# Fitting a nanobody to mycobacterial IspD

The target is 2-C-methyl-D-erythritol 4-phosphate cytidylyltransferase (IspD) from Mycobacteriaceae, an enzyme of isoprenoid precursor synthesis. The site consists mainly of a helix, a neighbouring strand and the segment joining them.

Target sequence: MNVTAILPLPADLDPRPEAVFTPVAGMSPLSRILEGLRPCAEVVVVTAWELMPSVRAALPDRAGEIAAGQGFSLKLVAAEPAAGRAQCVAAALAEIDRDAPVLLHDIEWPVVPPNLVDRIRDALTEGASAAWPTLPVTDSVKAVDAAGSVTATVDRAMLRSVQYPRGYAAGTLTTLLAEDTDGTFDDLALTLSAGLRPTLVEGDAEAVTVELPRDSGYLSAVLQSAQNPPGR

Starting nanobody, 120 residues: QLQLVESGGGLVQAGGSLRLSCTASGRTFEMGWFRQGPGKEREFVARIYVGIDSTYYADSVKGRFTISRDNAKNTLYLQMNSLKSEDTAVYYCAALSKTYTYNKNGYDSWGKGTRVTVSS

This is the structural model for those sequences.
Amino acid sequence: MNVTAILPLPADLDPRPEAVFTPVAGMSPLSRILEGLRPCAEVVVVTAWELMPSVRAALPDRAGEIAAGQGFSLKLVAAEPAAGRAQCVAAALAEIDRDAPVLLHDIEWPVVPPNLVDRIRDALTEGASAAWPTLPVTDSVKAVDAAGSVTATVDRAMLRSVQYPRGYAAGTLTTLLAEDTDGTFDDLALTLSAGLRPTLVEGDAEAVTVELPRDSGYLSAVLQSAQNPPGR
Amino acid sequence: QLQLVESGGGLVQAGGSLRLSCTASGRTFEMGWFRQGPGKEREFVARIYVGIDSTYYADSVKGRFTISRDNAKNTLYLQMNSLKSEDTAVYYCAALSKTYTYNKNGYDSWGKGTRVTVSS
């Protein structure tokens, strides 16, 4: 099944757009994401218009020729000036068939493990309208009240941490966008409030979120562990 | 579809100047110039991002050519100075109205071209 990946780059990409284009351990976060998404038939980078020159400068002129030679497509879609996440995702979906399977990714998740995309694609092929990669929660979790006081320990056996990329039918994602009220497009919350039951797939511990440029040292360490894993 | 109409081509002596124009019939996000010389493949010359102050040039024309745009007239310009015989080509206007696709040269609309001939 051919899958289209969506990578939104909204106008409020802070603290600094250049952090996503600056190499960490030899590759920029943007380039590393695009490399990890290569198993997709198509990757759509959709950006608020004011970021377009930076995105084009960060992508090699040969990127489209290399992609075509490898049997996949790279598209760059312009969203309107000041576009937030919701507007970016909507602009990308306007270019995608309603029945197509899509992966929603996020720039703060620079590592896309090779087999994670495959597990999500398999769930979509089997008919899932939403497929989420998850891991068990390993930290102690406490409930708090409105004043911030601890009220209970939460049983983490019933909790999952949700990662990126996330799989959807394009029509499902379009429907969820229509219910978004504040432009942030919280796809997890919208999916549940729509009464949908996502298929959960096994996540990957190497798929981590980072805050760049602050976390550049942490990201370098994670990438070096992936290349030279400690003993089997 | 978006219509692009070039004008301003002609015959000019080496070292001379020429200004090309291209009028677009509708909204554009990005516009650029390409050229195809005799027996050559079409090549990029310059582009401008509409609504922001950003331009980009091929190395072969940097410092000699200037791309600009009149937003009110929806018209793209290419000022060509210090022309050389190697600049002889058909010059094409191109625009992005929606989507840039790398595997299709990036632009979704093309003009018919205007010929520039630089004589010695």

All structures here are computed, and every verdict on binding comes from assessing those models rather than from measurement. Numbering runs sequentially along each chain and follows no antibody scheme.

In the starting model, the binder's CDR3 loop pairs backbone to backbone with the target strand at Leu74 and Leu76. Other binder residues face the target helix carrying Trp49, Met52, Pro53 and Arg56. Every edit is to the binder, and each variant is compared with the baseline, the best design so far.

## Framework position 47 and the CDR3 strand

The first edit is Arg47→Phe. The original arginine lies against target Arg56, putting two positive charges close together. With this edit applied, binding is presumably enhanced, and the variant becomes the baseline. Phe47 makes no lasting target contact, so the gain may come from relieving an uncompensated repulsion. Binder Phe29, Glu30 and Leu96 also gain packing against the helix, while binder Tyr49 loses some.

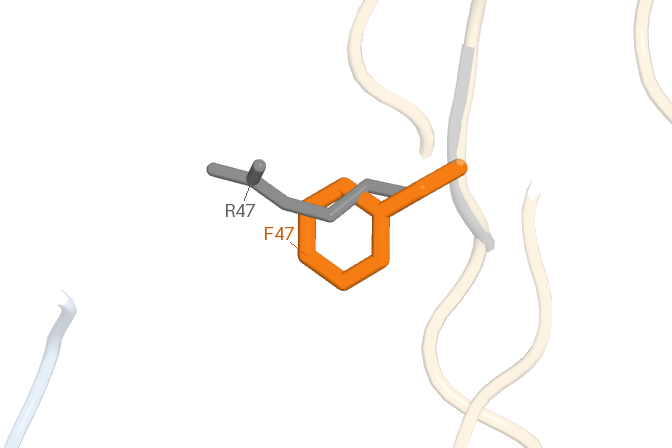
Arg47→Phe with the old binder overlaid on the new pose, the old side chain gray and the new orange; target residues, blue in close-ups, are too distant to appear here. In every panel, a dashed line is a polar contact in that particular model; some don't hold up in repeat predictions, and the text doesn't count them.

Thr101→Met and Tyr102→Val come together. Thr101 rests on target Lys75. Tyr102 packs against target Leu59, Asp61, Gly64 and Leu74, hydrogen-bonds to the Leu59 backbone and pairs its own backbone with Leu74. These edits are predicted to be highly detrimental to binding. No reliable pose emerges, so the baseline stays. Losing the ring is a plausible cause, but the two effects cannot be separated.

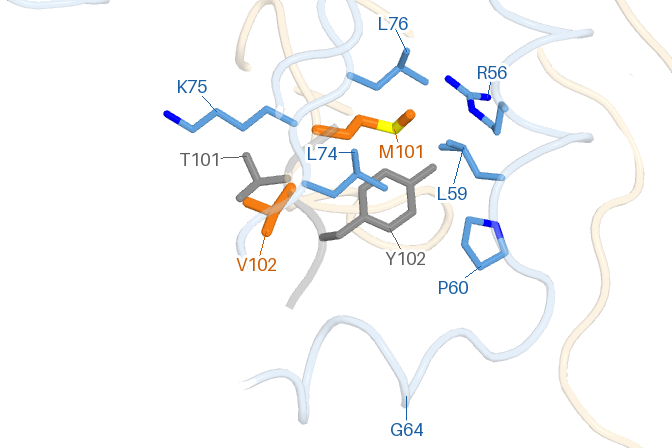
Tyr102→Val and Thr101→Met, with target Leu59, Gly64, Leu74 and Lys75.

Tyr100→Gln replaces a residue that lies against target Arg56, hydrogen-bonds to Arg56 and Asp61, and pairs with the Leu76 backbone. In the prediction, this variant seems to bind far less strongly than the baseline, and it is set aside. Its placement is uncertain. Glutamine can form hydrogen bonds, but probably lacks the reach and flat surface that tyrosine offers.

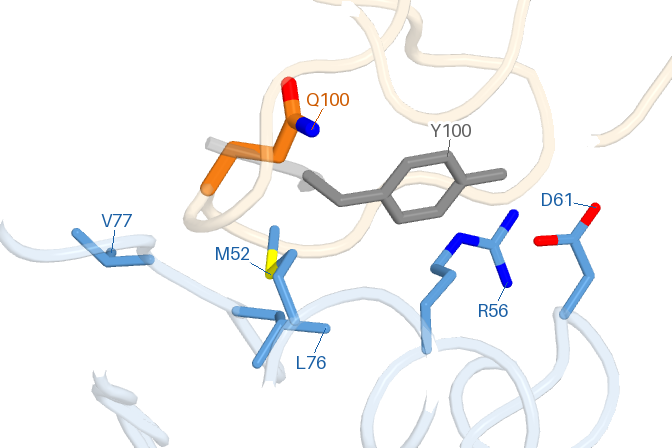
Tyr100→Gln overlaid on the earlier pose, with target Arg56, Asp61 and Leu76.

Thr101→Asp changes only the residue resting on target Lys75. The computed verdict is a probable improvement, and Asp101 joins the baseline. It still packs against Lys75. A negative charge beside that lysine is likely favorable, although the model shows no salt bridge.

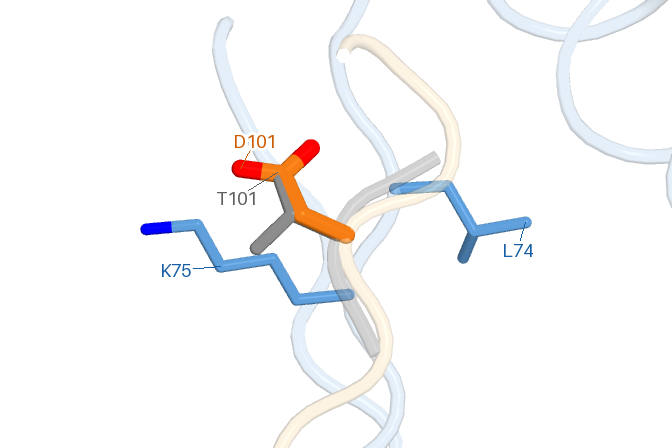
Thr101→Asp beside target Leu74 and Lys75.

Tyr102→Gly removes the side chain lying among target Leu59, Gly64 and Leu74. We'd expect binding to be much weaker than the baseline's, so tyrosine stays. The variant has no convincing docked position. This single edit shows that position 102 matters in the models, probably because glycine gives up the packing and loosens the paired backbone.

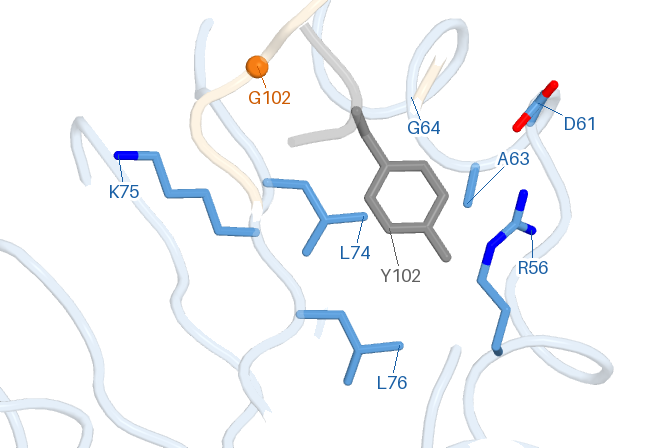
Tyr102→Gly overlaid on the earlier pose, with target Asp61, Gly64 and Leu74.

## The helix face and the segment beyond it

Phe29→Leu is combined with Tyr100→Asp. Phe29 covers target Trp49, Met52, Pro53 and Ala78, while Tyr100 links target Arg56 and Asp61. With both edits applied, predicted binding is sharply reduced, and neither is kept. Leu29 retains Trp49 and Met52 and adds a backbone hydrogen bond to Arg56, but loses Pro53 and Ala78. Asp100 forms salt bridges with target Arg56 and Arg62, while binder Leu96 and Tyr102 lose contacts. The new charge pairs apparently cannot make up for the two missing rings.

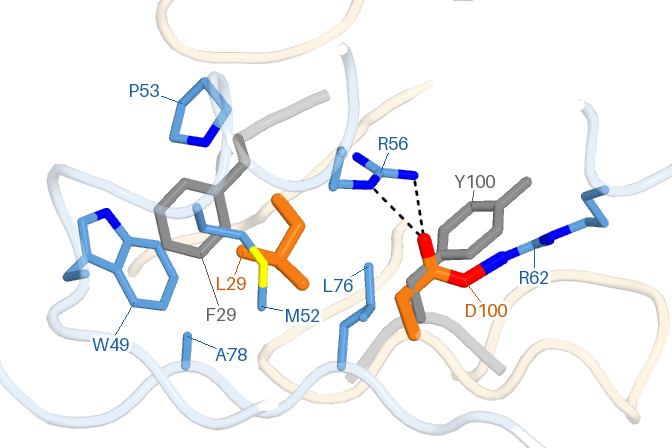
Tyr100→Asp and Phe29→Leu, with target Trp49, Met52, Arg56 and Arg62.

Thr99→Val and Tyr102→Leu alter a threonine touching target Val77 and the ring beside target Leu59 and Leu74. Applied to this binder, the pair is predicted to be severely detrimental, and it is dropped. No dependable pose is available to explain why. Leucine may be a poor substitute for a flat ring, though the valine could contribute.

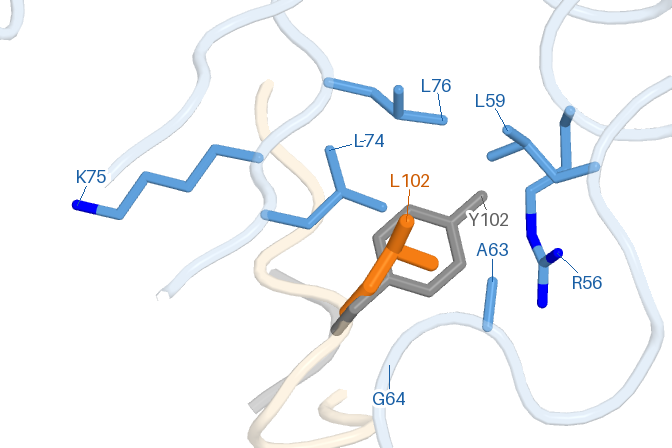
Tyr102→Leu near target Leu59, Ala63, Gly64 and Leu74.

Phe47→Arg and Tyr102→Phe restore arginine at a position now out of contact and remove the hydroxyl directed at the target's Leu59 backbone. As modelled, this variant seems to bind about as strongly as the baseline, which is retained. Phe102 keeps the backbone pairing and packs against target Leu59, Ala63, Gly64 and Leu74. Arg47 again approaches target Arg56, but now also forms a salt bridge with target Asp61. The ring at 102 appears to matter more than its hydroxyl, although the edits could offset each other.

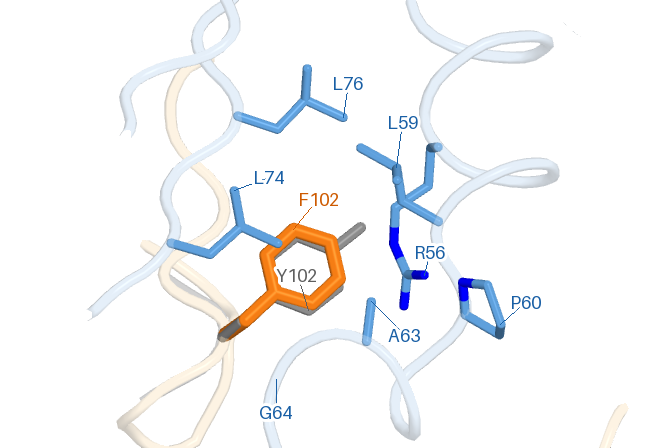
Tyr102→Phe among target Leu59, Ala63, Gly64 and Leu74.

Phe47→Arg is next paired with Tyr49→Arg. Phe47 has no stable partner, and binder Tyr49 only grazes target Arg56 and Ala57. The prediction is a probable improvement, and both arginines enter the baseline. Each sits near target Arg56, and Arg47 again bridges to target Asp61. That bridge, absent at the start, may make arginine acceptable at 47. The contacts do not explain what Arg49 adds, and neither edit can take sole credit.

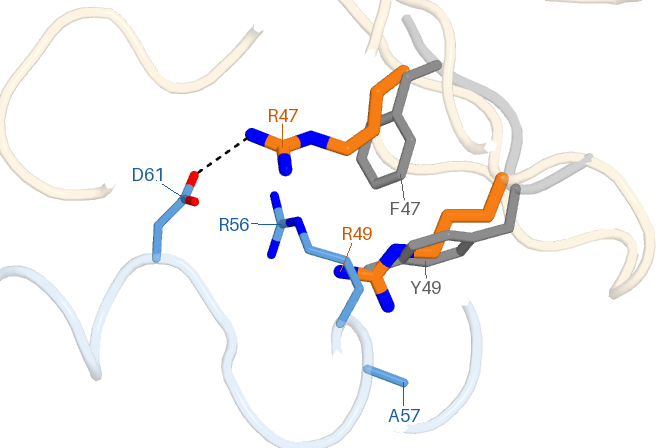
Tyr49→Arg and Phe47→Arg, with target Arg56, Ala57 and Asp61.

## Along the target strand

Thr99→Val and Tyr102→Leu are now made on this baseline, where Thr99 still touches target Val77 and Tyr102 still lies between target Leu59 and Leu74. We'd expect far weaker binding, and the baseline stands. Again the binder cannot be placed with confidence, so the arginines at 47 and 49 do not appear to rescue this pair.

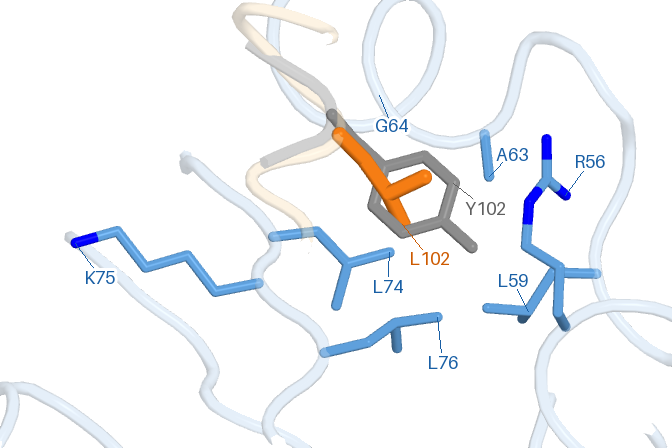
Tyr102→Leu with target Arg56, Leu59, Gly64 and Leu74.

Asn103→Phe replaces a residue that touches target Ser73 and hydrogen-bonds to the target's Leu74 backbone. With this edit applied, modelled binding is greatly reduced, so asparagine stays. Phe103 still touches Ser73, but the hydrogen bond is gone. Binder Arg27 and Arg49 gain contacts, while binder Leu96, Lys98 and Tyr100 each lose one. An exposed strand edge probably suits a small polar amide better than a bulky ring.

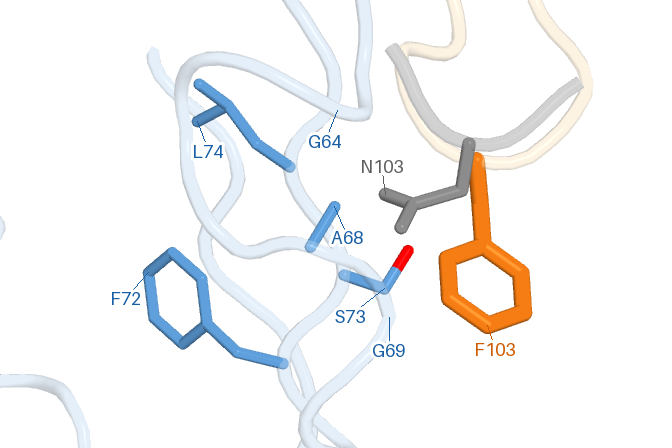
Asn103→Phe beside target Phe72, Ser73 and Leu74.

Tyr102→Arg puts a flexible, charged chain in place of the ring that meets target Leu59, Asp61, Gly64 and Leu74. This edit is predicted to be strongly detrimental and is not carried forward. Arg102 keeps its Leu74 contacts and forms a salt bridge with target Glu65, but leaves the other three partners. Binder Tyr100 also loses its hydrogen bond to target Arg56. A salt bridge again seems a poor exchange for aromatic packing.

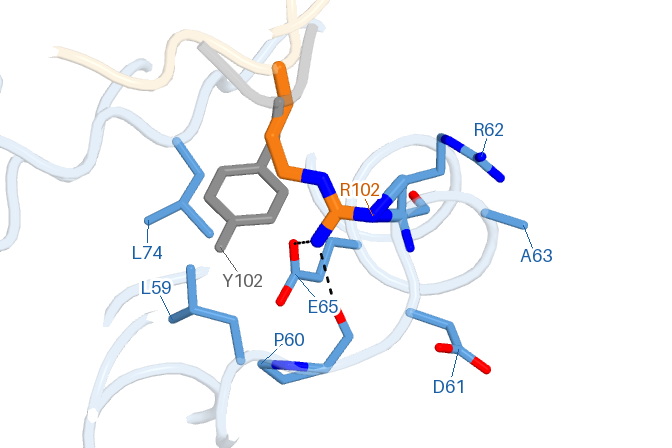
Tyr102→Arg with target Leu59, Asp61, Glu65 and Leu74.

Thr99→Leu enlarges the side chain resting on target Val77. This variant's predicted binding is about as strong as the baseline's, so threonine remains. Leu99 reaches target Glu95 as well as Val77. Elsewhere, binder Arg49, Tyr100 and Tyr102 gain polar contacts, while binder Glu30 and Lys98 lose packing. Position 99 apparently has room for a larger hydrophobic residue without rewarding it.

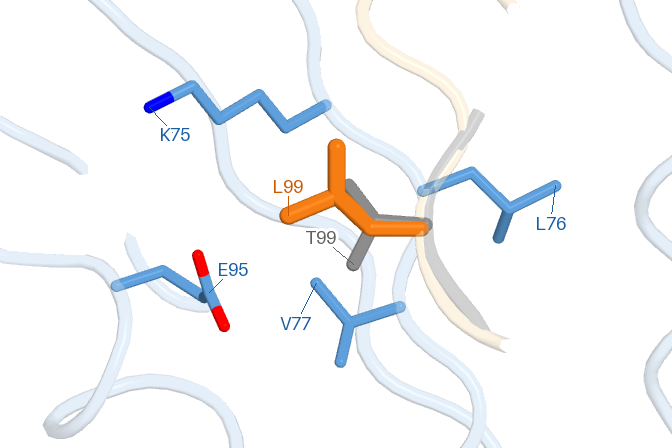
Thr99→Leu near target Val77 and Glu95.

Glu30→Asp accompanies Thr99→Val. Glu30 both packs against target Arg56 and forms a salt bridge with it, while Thr99 touches target Val77. We'd expect binding to be weaker than the baseline's, and neither edit is adopted. Asp30 keeps the bridge but loses the packing, and Val99 touches target Val77 and Glu95. Since leucine is tolerated at 99, the shorter acid is the likelier cause, though it is not tested alone. Val99 also allows a defined pose here, which points toward Leu102 as the main problem in the earlier pairs.

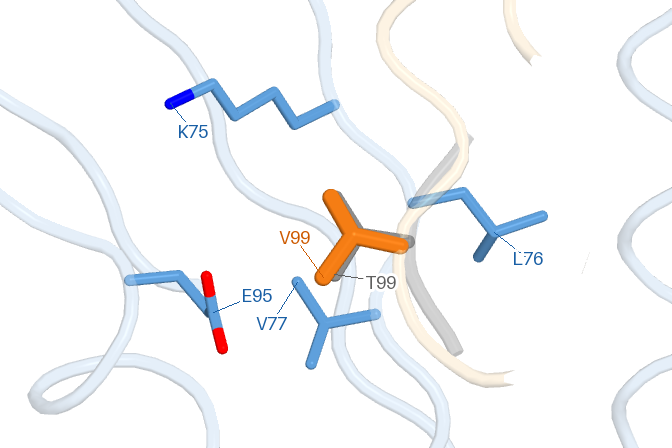
Thr99→Val with target Lys75, Leu76, Val77 and Glu95.

Tyr100→Gly strips away the side chain that lies on target Arg56 and hydrogen-bonds to it and to target Asp61. The computed verdict is a probable impairment, and a large one, so tyrosine is kept. No trustworthy pose results. Together with the glutamine and aspartate variants, this suggests that the position needs tyrosine's combination of ring and polar tip.

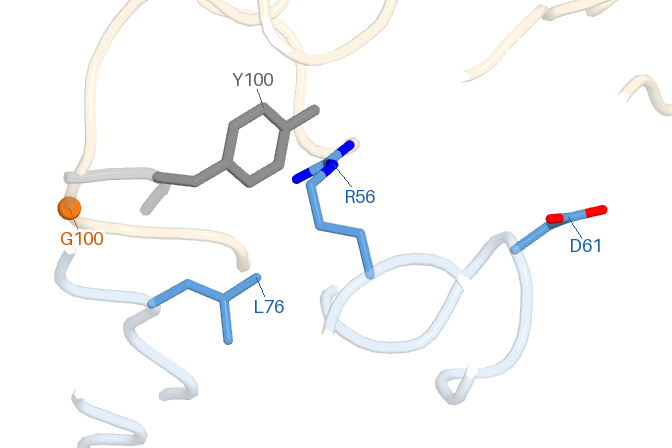
Tyr100→Gly with target Arg56, Asp61 and Leu76.

## The whole interface

The best design is the variant made with Phe47→Arg and Tyr49→Arg. Because position 47 returns to its original residue, it differs from the start only by Tyr49→Arg and Thr101→Asp. It is predicted to bind far better than the start, with moderate confidence in the modelled interface.

Its sequence: QLQLVESGGGLVQAGGSLRLSCTASGRTFEMGWFRQGPGKEREFVARIRVGIDSTYYADSVKGRFTISRDNAKNTLYLQMNSLKSEDTAVYYCAALSKTYDYNKNGYDSWGKGTRVTVSS

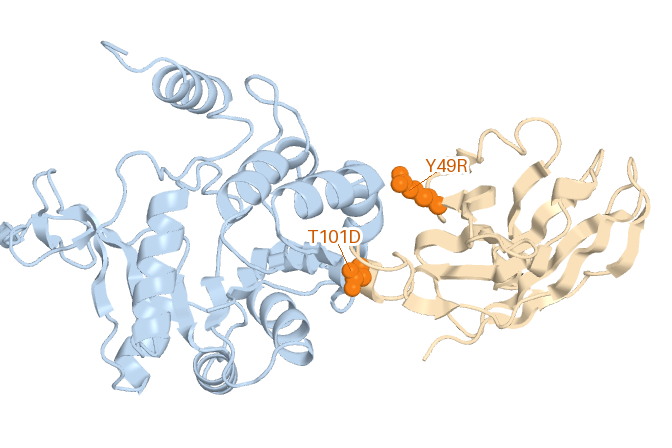
The final complex, with the target pale blue, the binder pale orange and the side chains from Tyr49→Arg and Thr101→Asp as orange spheres.

The predictions favor a CDR3 that pairs with the target strand and anchors two aromatic side chains beside it. Binder position 100 does best as tyrosine, engaging target Arg56 and Asp61. Position 102 needs a ring against target Leu59, Gly64 and Leu74, either tyrosine or possibly phenylalanine. Around these, the models prefer aspartate at 101 beside target Lys75 and asparagine at 103 for the strand edge, while 99 accepts threonine or leucine.

On the helix side, the predictions support keeping binder Phe29 and Glu30 and pairing Arg47 with Arg49, although that evidence comes from combined edits. They disfavor small, aliphatic or charged replacements for the two anchoring tyrosines, even where a new salt bridge forms, and a bulky ring at 103.